Client: The target is an iron chaperone from the Terrabacteria group: MAFYSEFLDQLDNQEHRMVLEKVLDWVSETYPQLGGKIAWKQPMFTDHGTFIIGFSVAKNNFAFTPESVTISKFETQIEKTGYTHTPNIVRVPFDAKIDYELIGKMIEFNIEDKKDYSNFFRK
The starting design is a 90-residue minibinder: QGYEPLTDKEKEEAIKRLKKAIEKDKEIKDVDLAVKVLKELIKLLEEGKYTEGELIEIIMKKLGVSEELFFKVYFRYYPIYDEIKEKRNQ

Predicted starting complex, target first:
């Protein structure tokens, strides 16, 4: 049973649930070395106790954060997808094409860049 | 994102609404301190120049709050503020 199953069960819109489930399953299957936990009601993937990527839900989009450093590094690529973002989150409309390659690059960058980190978030 | 910050009046109204939500959170014992964390988060995130770890360090030092209280506000309540801001710009 995936650690995010109760988070998904809270979603009322079943089409949105299916989209987000596919994304979370893809991350878990592609990066099985990542730990997973629910923190503050949000699914988070971790590596050696540090935060790698977290997910949340709004009405018409899900959002993810790979931390602001990573959003800044990939800003041009994020904007090419048509996703909106703040300095700290990326918003993905539920009806948009999911850019798994971009998400994967952000995760891989965080795994490598944070390999020597001991704090949950970058300082 | 392309959204403009809320005006001071709109912020006051949003924070008042969020204070009521925080008051109902049984895991938050010091509502006034949580609201101070929220206000500081709003300010720093509008500046848009801090990493998540910098936000934590600044706010914990300034307000003397625990990491746990910081994270409760950052993940439970700031997103509600952000959604209010997004809706105003729709």
């Amino acid at each position: 049973m995936a650690f995010y199953s109760e988070f998904l069960d809270q979603l009322d819109n079943q089409e949105h649930r299916m989209v987000l489930e596919k994304v979370l399953d893809w991350v878990s299957e592609t990066y099985p070395q990542l730990g997973g936990k629910i923190a503050w009601k949000q699914p988070m993937f971790t590596d050696h106790g540090t935060f790698i990527i977290g997910f949340s839900v709004a009405k018409n989009n899900f959002a993810f954060t790979p931390e602001s450093v990573t959003i800044s590094k990939f800003e041009t690529q994020i904007e090419k997808t048509g996703y909106t973002h703040t300095p700290n989150i990326v918003r993905v409309p539920f009806d948009a094409k999911i850019d798994y390659e971009l998400i994967g690059k952000m995760i891989e960058f965080n795994i490598e860049d944070k390999k020597d980190y001991s704090n949950f978030f970058r300082k | 994102q392309g959204y403009e910050p809320l005006t001071d009046k709109e912020k006051e109204e949003a924070i008042k609404r969020l204070k009521k939500a925080i008051e109902k959170d049984k895991e938050i014992k010091d509502v006034d301190l949580a609201v101070k964390v929220l206000k500081e988060l709003i300010k720093l995130l509008e500046e848009g120049k801090y990493t998540e770890g910098e936000l934590i360090e600044i706010i914990m030092k300034k307000l003397g709050v625990s990491e746990e209280l910081f994270f409760k506000v950052y993940f439970r309540y700031y997103p509600i503020y952000d959604e209010i801001k997004e809706k105003r710009n729709q």
Where do they meet?

Consultant: On target strands and the loops around them. Binder F71 and F75, on helix 4, rest against target W40 and F121, with F75 also reaching M44. On binder helix 3, E52 hydrogen-bonds to target S68 and N88, while G53 pairs backbone to backbone with target R122. Every structure and outcome here is computed, and none is measured.

Client: What does T51D+E52N+G53Y do?

Consultant: It ranks worse, and the prediction cannot place it reliably. Binder T51 and G53 originally bond to the backbone of target R122, and E52 to S68 and N88. A tyrosine may crowd that close backbone approach, but the swaps aren't tested separately.

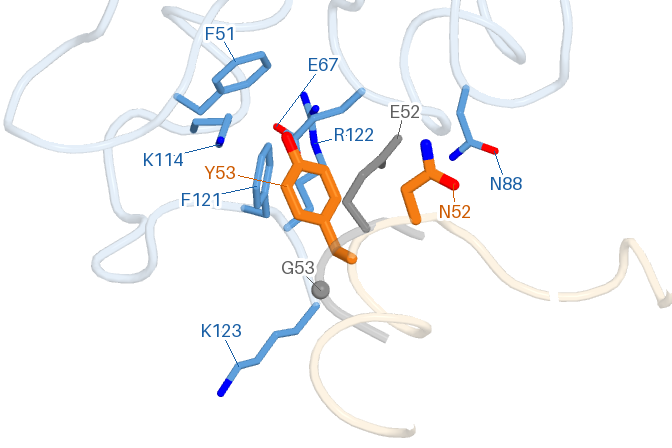
G53Y and E52N overlaid on the earlier pose near target E67, N88 and R122, with old side chains gray, new ones orange and target residues blue. Only one of the repeated predictions is pictured each time, with dashes for its possible hydrogen bonds; the text follows the consensus of the predictions, so the two can differ.

Client: And Q1I+G48D+G53S?

Consultant: This mutant underperforms in silico, with no dependable pose. Binder Q1 and G48 only graze target H85 and P87 beforehand, so suspicion falls on G53, where even serine might disturb the bond to target R122.

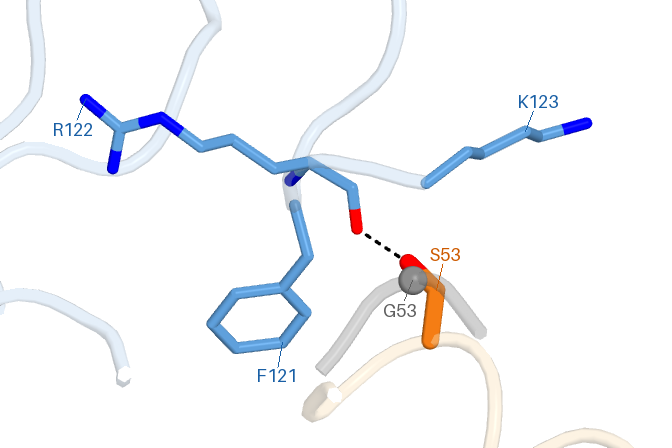
G53S beside target F121, R122 and K123.

Client: How about Q1A+E52S+E54D+F71I?

Consultant: It comes out behind in the prediction, its placement uncertain. Binder Q1 and E54 are peripheral, but E52 supplies hydrogen bonds and F71 leans on target W40 and F121. Shorter side chains may fall short of those partners.

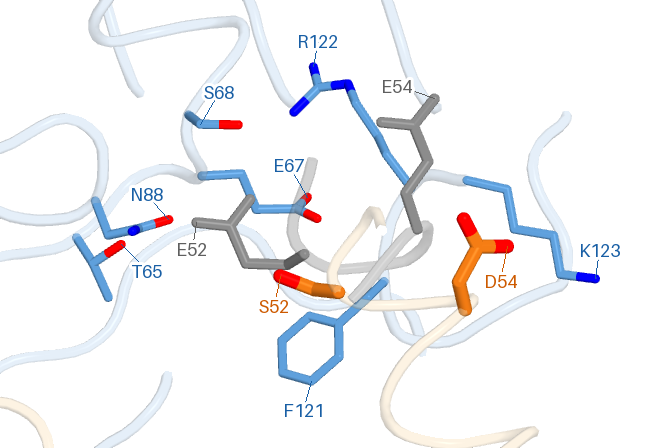
E52S and E54D near target S68, N88, R122 and K123.

Client: What happens with Q1R+G53A+R76Y?

Consultant: Computed binding goes down sharply, and no convincing pose emerges. Binder Q1 and R76 start with only glancing contacts, to target H85 and W40. Possibly even a methyl group at binder 53 obstructs the pairing with target R122.

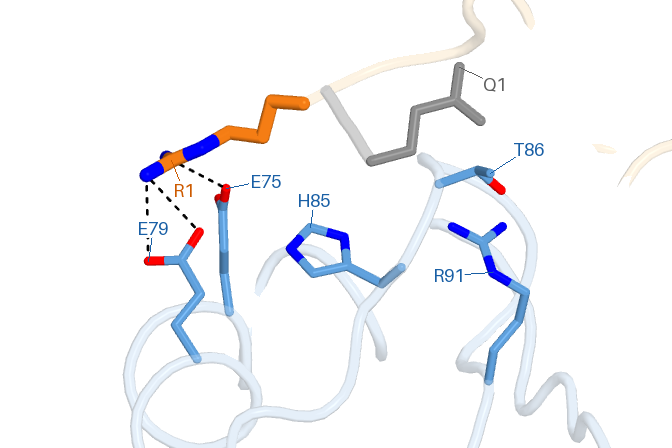
Q1R near target E75, E79, H85 and R91.

Client: And L45G+E52K+F75W?

Consultant: The calculation strongly disfavors it and settles on no arrangement. Lysine at binder 52 might seem suited to nearby target E67, but it replaces the glutamate bonding to S68 and N88. Meanwhile, glycine removes the leucine resting on target N88, and tryptophan needs more room among target W40, M44 and F121. Any of these could be responsible.

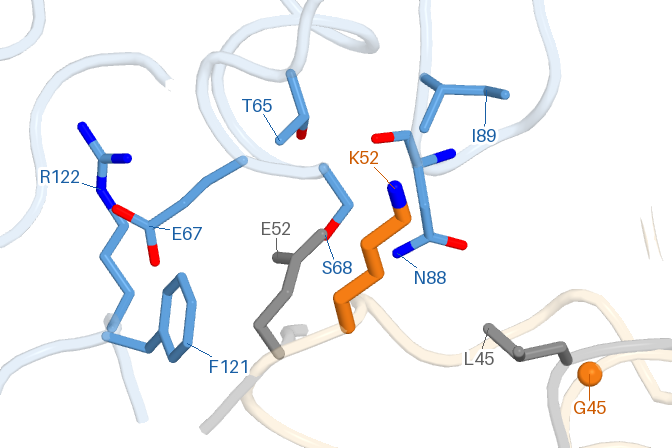
E52K and L45G overlaid on the earlier pose near target E67, S68 and N88.

Client: What about F75L alone?

Consultant: It ranks worse, without a trustworthy pose. Here the swap is isolated. Leucine stays hydrophobic, so I infer that the patch of target W40, M44 and F121 prefers the reach and flat face of phenylalanine.

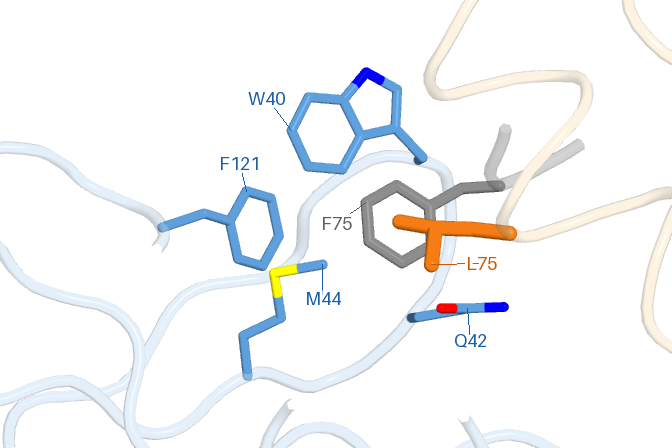
F75L among target W40, Q42, M44 and F121.

Client: How does R76M fare?

Consultant: It outperforms the start in silico and becomes the working design. The arginine only brushes target W40, and the methionine makes no lasting target contact. Elsewhere, binder Y3 gains a hydrogen bond to target T86, and binder Y78 settles against target I89. The benefit seems indirect, and the local contacts don't explain it.

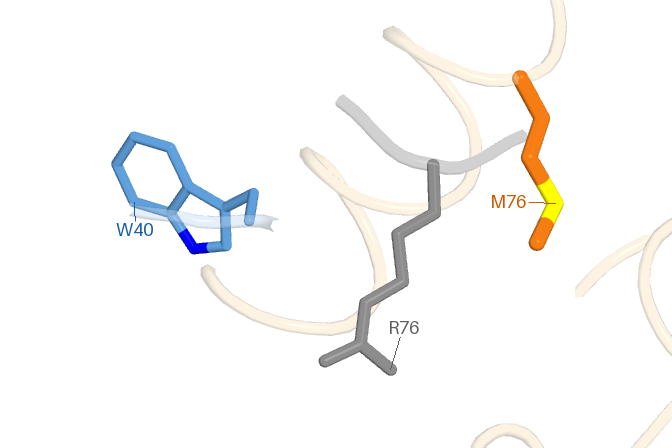
R76M beside target W40.

Client: On that background, G48Q+G53A+E57Q+E83A?

Consultant: It falls far behind in the prediction, with no reliable placement. Binder G48, E57 and E83 merely skim target P87, K123 and K59, though neutralizing the glutamates could cost some attraction to those lysines. Replacing G53 again threatens its bond to target R122.

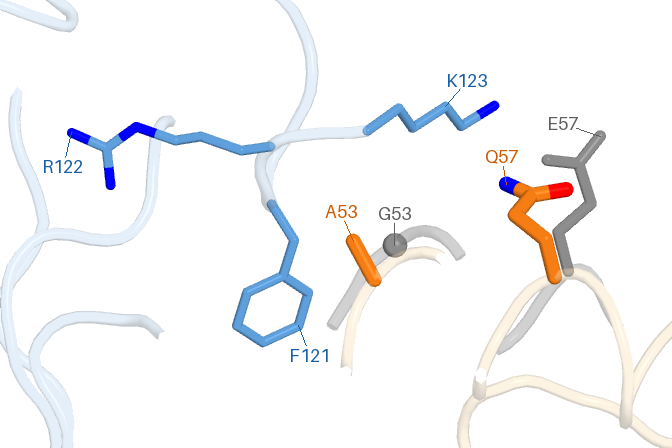
G53A and E57Q overlaid on the earlier pose near target F121, R122 and K123.

Client: What does Y78M do?

Consultant: It ranks about level, so the working design keeps tyrosine. Methionine lies against target I89 just as the ring does, and binder Y3 picks up a hydrogen bond to target N88. Apparently this contact can be made without an aromatic ring.

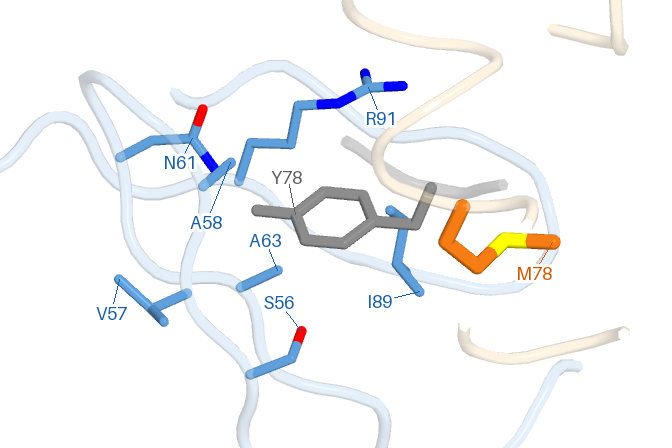
Y78M near target A58, A63, I89 and R91.

Client: And Y3F+E27G+E68K+Y78I?

Consultant: Computed binding goes down. Without its hydroxyl, binder residue 3 still touches target T86 but loses the hydrogen bond to it, along with the contact with P87. Binder E68K gives up a hydrogen bond to target W40, E27G drops a faint touch on target K41, and I78 keeps the contact with target I89. Binder T51 also lets go of target R122, while binder E86 gains a bond to the target N60 backbone. The lost bonds plausibly outweigh that gain.

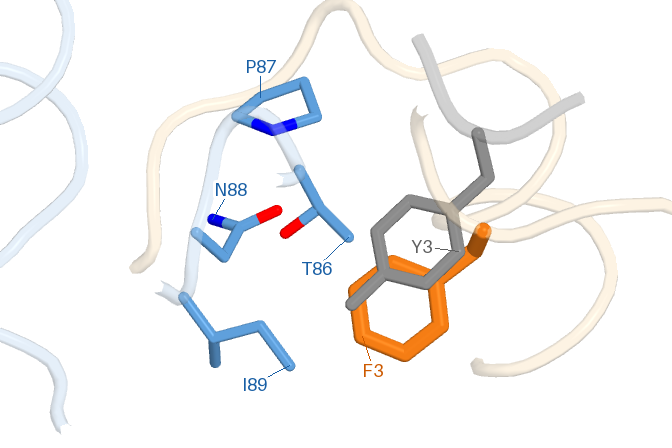
Y3F beside target T86, P87, N88 and I89.

Client: How about Q1F+E68M+Y78M+E86A?

Consultant: It underperforms badly in silico and cannot be positioned with confidence. Y78M is neutral alone, which points to the other swaps or the combination. Binder Q1 and E86 have only marginal contacts, whereas methionine cannot readily replace the hydrogen bond from binder E68 to target W40.

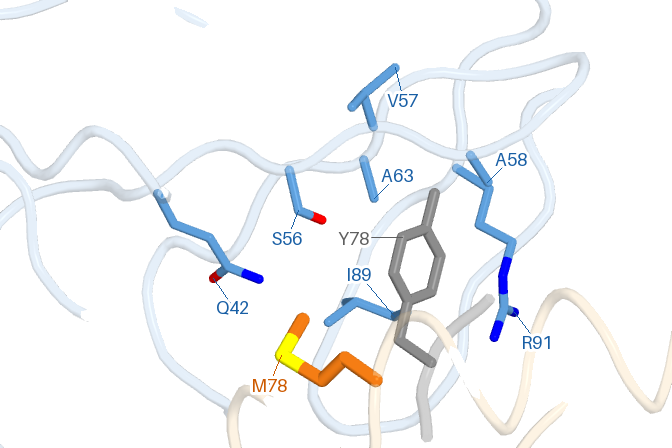
Y78M near target V57, A58, I89 and R91.

Client: What comes of Y3F+E52N+Y74K+E86S?

Consultant: This mutant ranks far worse, leaving no credible pose. It removes the binder Y3 hydroxyl that bonds to target T86 and shortens E52, which bonds to target S68 and N88. Binder Y74 and E86 only brush target N88 and N60, so the first two swaps are likelier culprits.

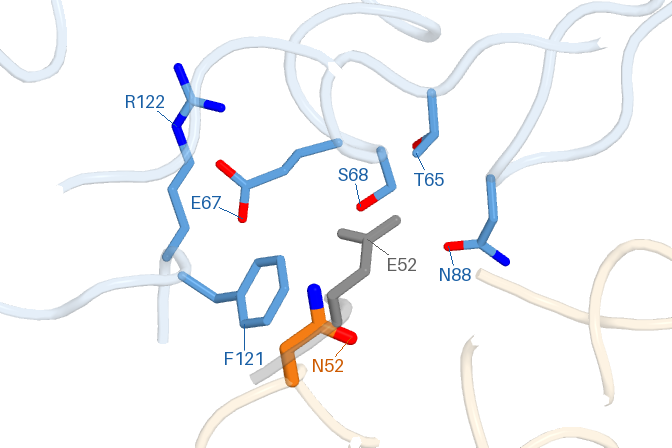
E52N among target E67, S68, N88 and F121.

Client: And Q1M+F71E+Y78I+P79K?

Consultant: It comes out far ahead in the prediction and becomes the working design. Binder 71 trades ring packing on target W40 and F121 for a salt bridge to K37 and contact with F120. Binder I78 fits against target T65 and N88 as well as I89. Binder K79 hydrogen-bonds to the target V57 backbone, where proline simply rests on A58. Binder M1 remains marginal.

Elsewhere, binder E57 forms a salt bridge with target K123 and binder E54 leans on the same lysine. Binder Y3 switches its bond from target T86 to N88, and F75 leaves target W40. Helix 4 may be seated better overall, but no single swap earns the credit, and Y78I also appears in a mutant that ranks worse.

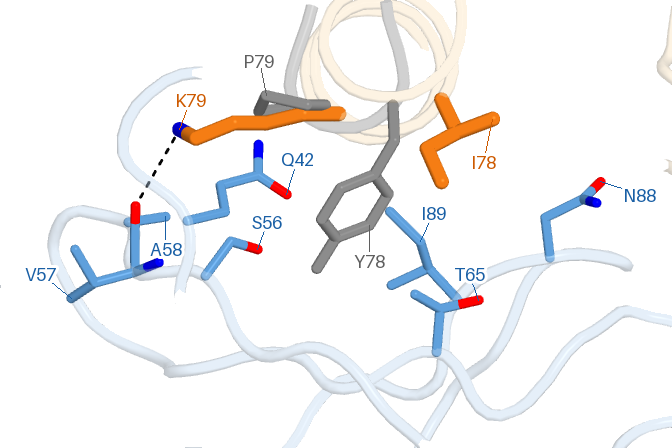
Y78I and P79K near target V57, A58, T65 and I89, with the old binder overlaid on the new pose.

Client: From there, V31I+D82Q+E86Q?

Consultant: The calculation favors it, making it the new working design. Binder D82 and E86 both give up salt bridges to target R91, and the pose shifts. Binder Q82 now hydrogen-bonds to target S56 and N61 and lies against A58 and A63, while Q86 rests on target A58 and K59 and bonds to the K59 backbone. Glutamine both donates and accepts hydrogen bonds, which probably suits this polar edge. Binder 31 has no steady contact before or after.

Binder G2 also pairs with the target H85 backbone, and Y3 moves from target N88 onto H85 and T86, while T51 loses its bond to target R122. The gain belongs to the swaps as a set.

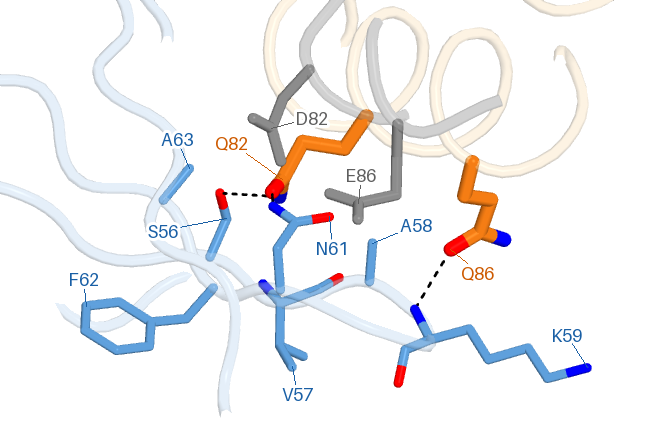
D82Q and E86Q near target S56, A58, K59 and N61, with the old binder overlaid on the new pose.

Client: What about G2E?

Consultant: Computed binding drops steeply, and the pose becomes unreliable. Binder G2 bonds to target H85 through its backbone. Glutamate may crowd that approach or resist a backbone shape that glycine adopts easily.

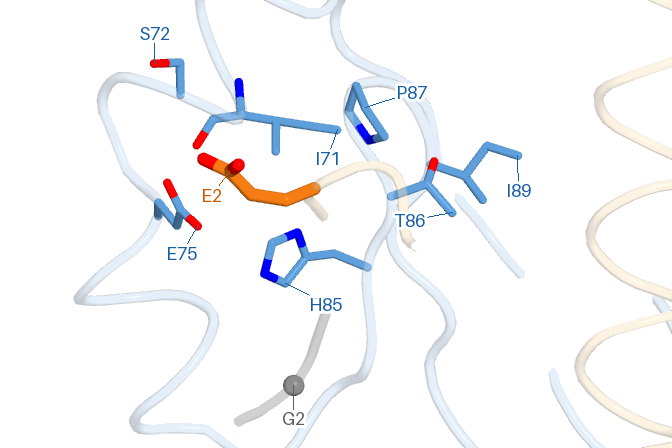
G2E overlaid on the earlier pose near target E75, H85 and T86.

Client: And E47K?

Consultant: The ranking is essentially unchanged, so the working design keeps E47. Neither side chain holds a contact with the target, which probably explains why reversing the charge matters so little.

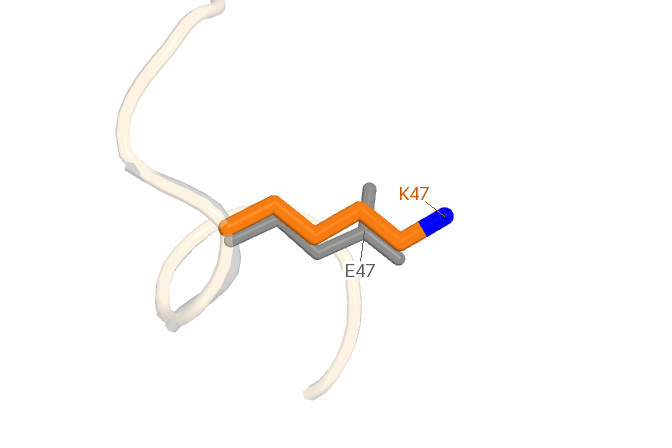
E47K, with no target residue close enough to be drawn.

Client: Which design ranks best overall?

Consultant: The one carrying Q1M+V31I+F71E+R76M+Y78I+P79K+D82Q+E86Q. It ranks far better than the start, with a confidently predicted interface: MGYEPLTDKEKEEAIKRLKKAIEKDKEIKDIDLAVKVLKELIKLLEEGKYTEGELIEIIMKKLGVSEELFEKVYFMYIKIYQEIKQKRNQ

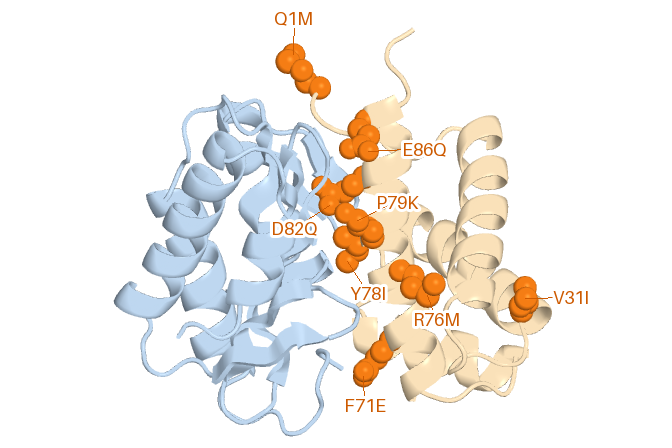
The whole final complex, with the target pale blue, the binder pale orange and side chains that differ from the start as orange spheres.

Client: So what does this target want from a binder?

Consultant: The predictions favor a hydrophobic center with hydrogen bonds around it. Binder F75 fills that center, against target W40, M44, F51, F120 and F121, with binder I56, F70 and Y74 also covering F121. Binder 78 suits a side chain that can pack on target I89, here isoleucine. Along helix 4, the favored combination has glutamate at 71, lysine at 79 and glutamines at 82 and 86, the last three bonding to the target stretch from S56 to N61.

They also favor glycine at binder 2 and 53, where the backbone meets target H85 and R122, tyrosine at binder 3 beside target T86, and glutamate at binder 52 for target S68, despite the like charge of target E67. Avoid G2E and F75L, each disfavored alone. Be wary of replacing Y3, E52 or G53, though that evidence comes only from combined swaps.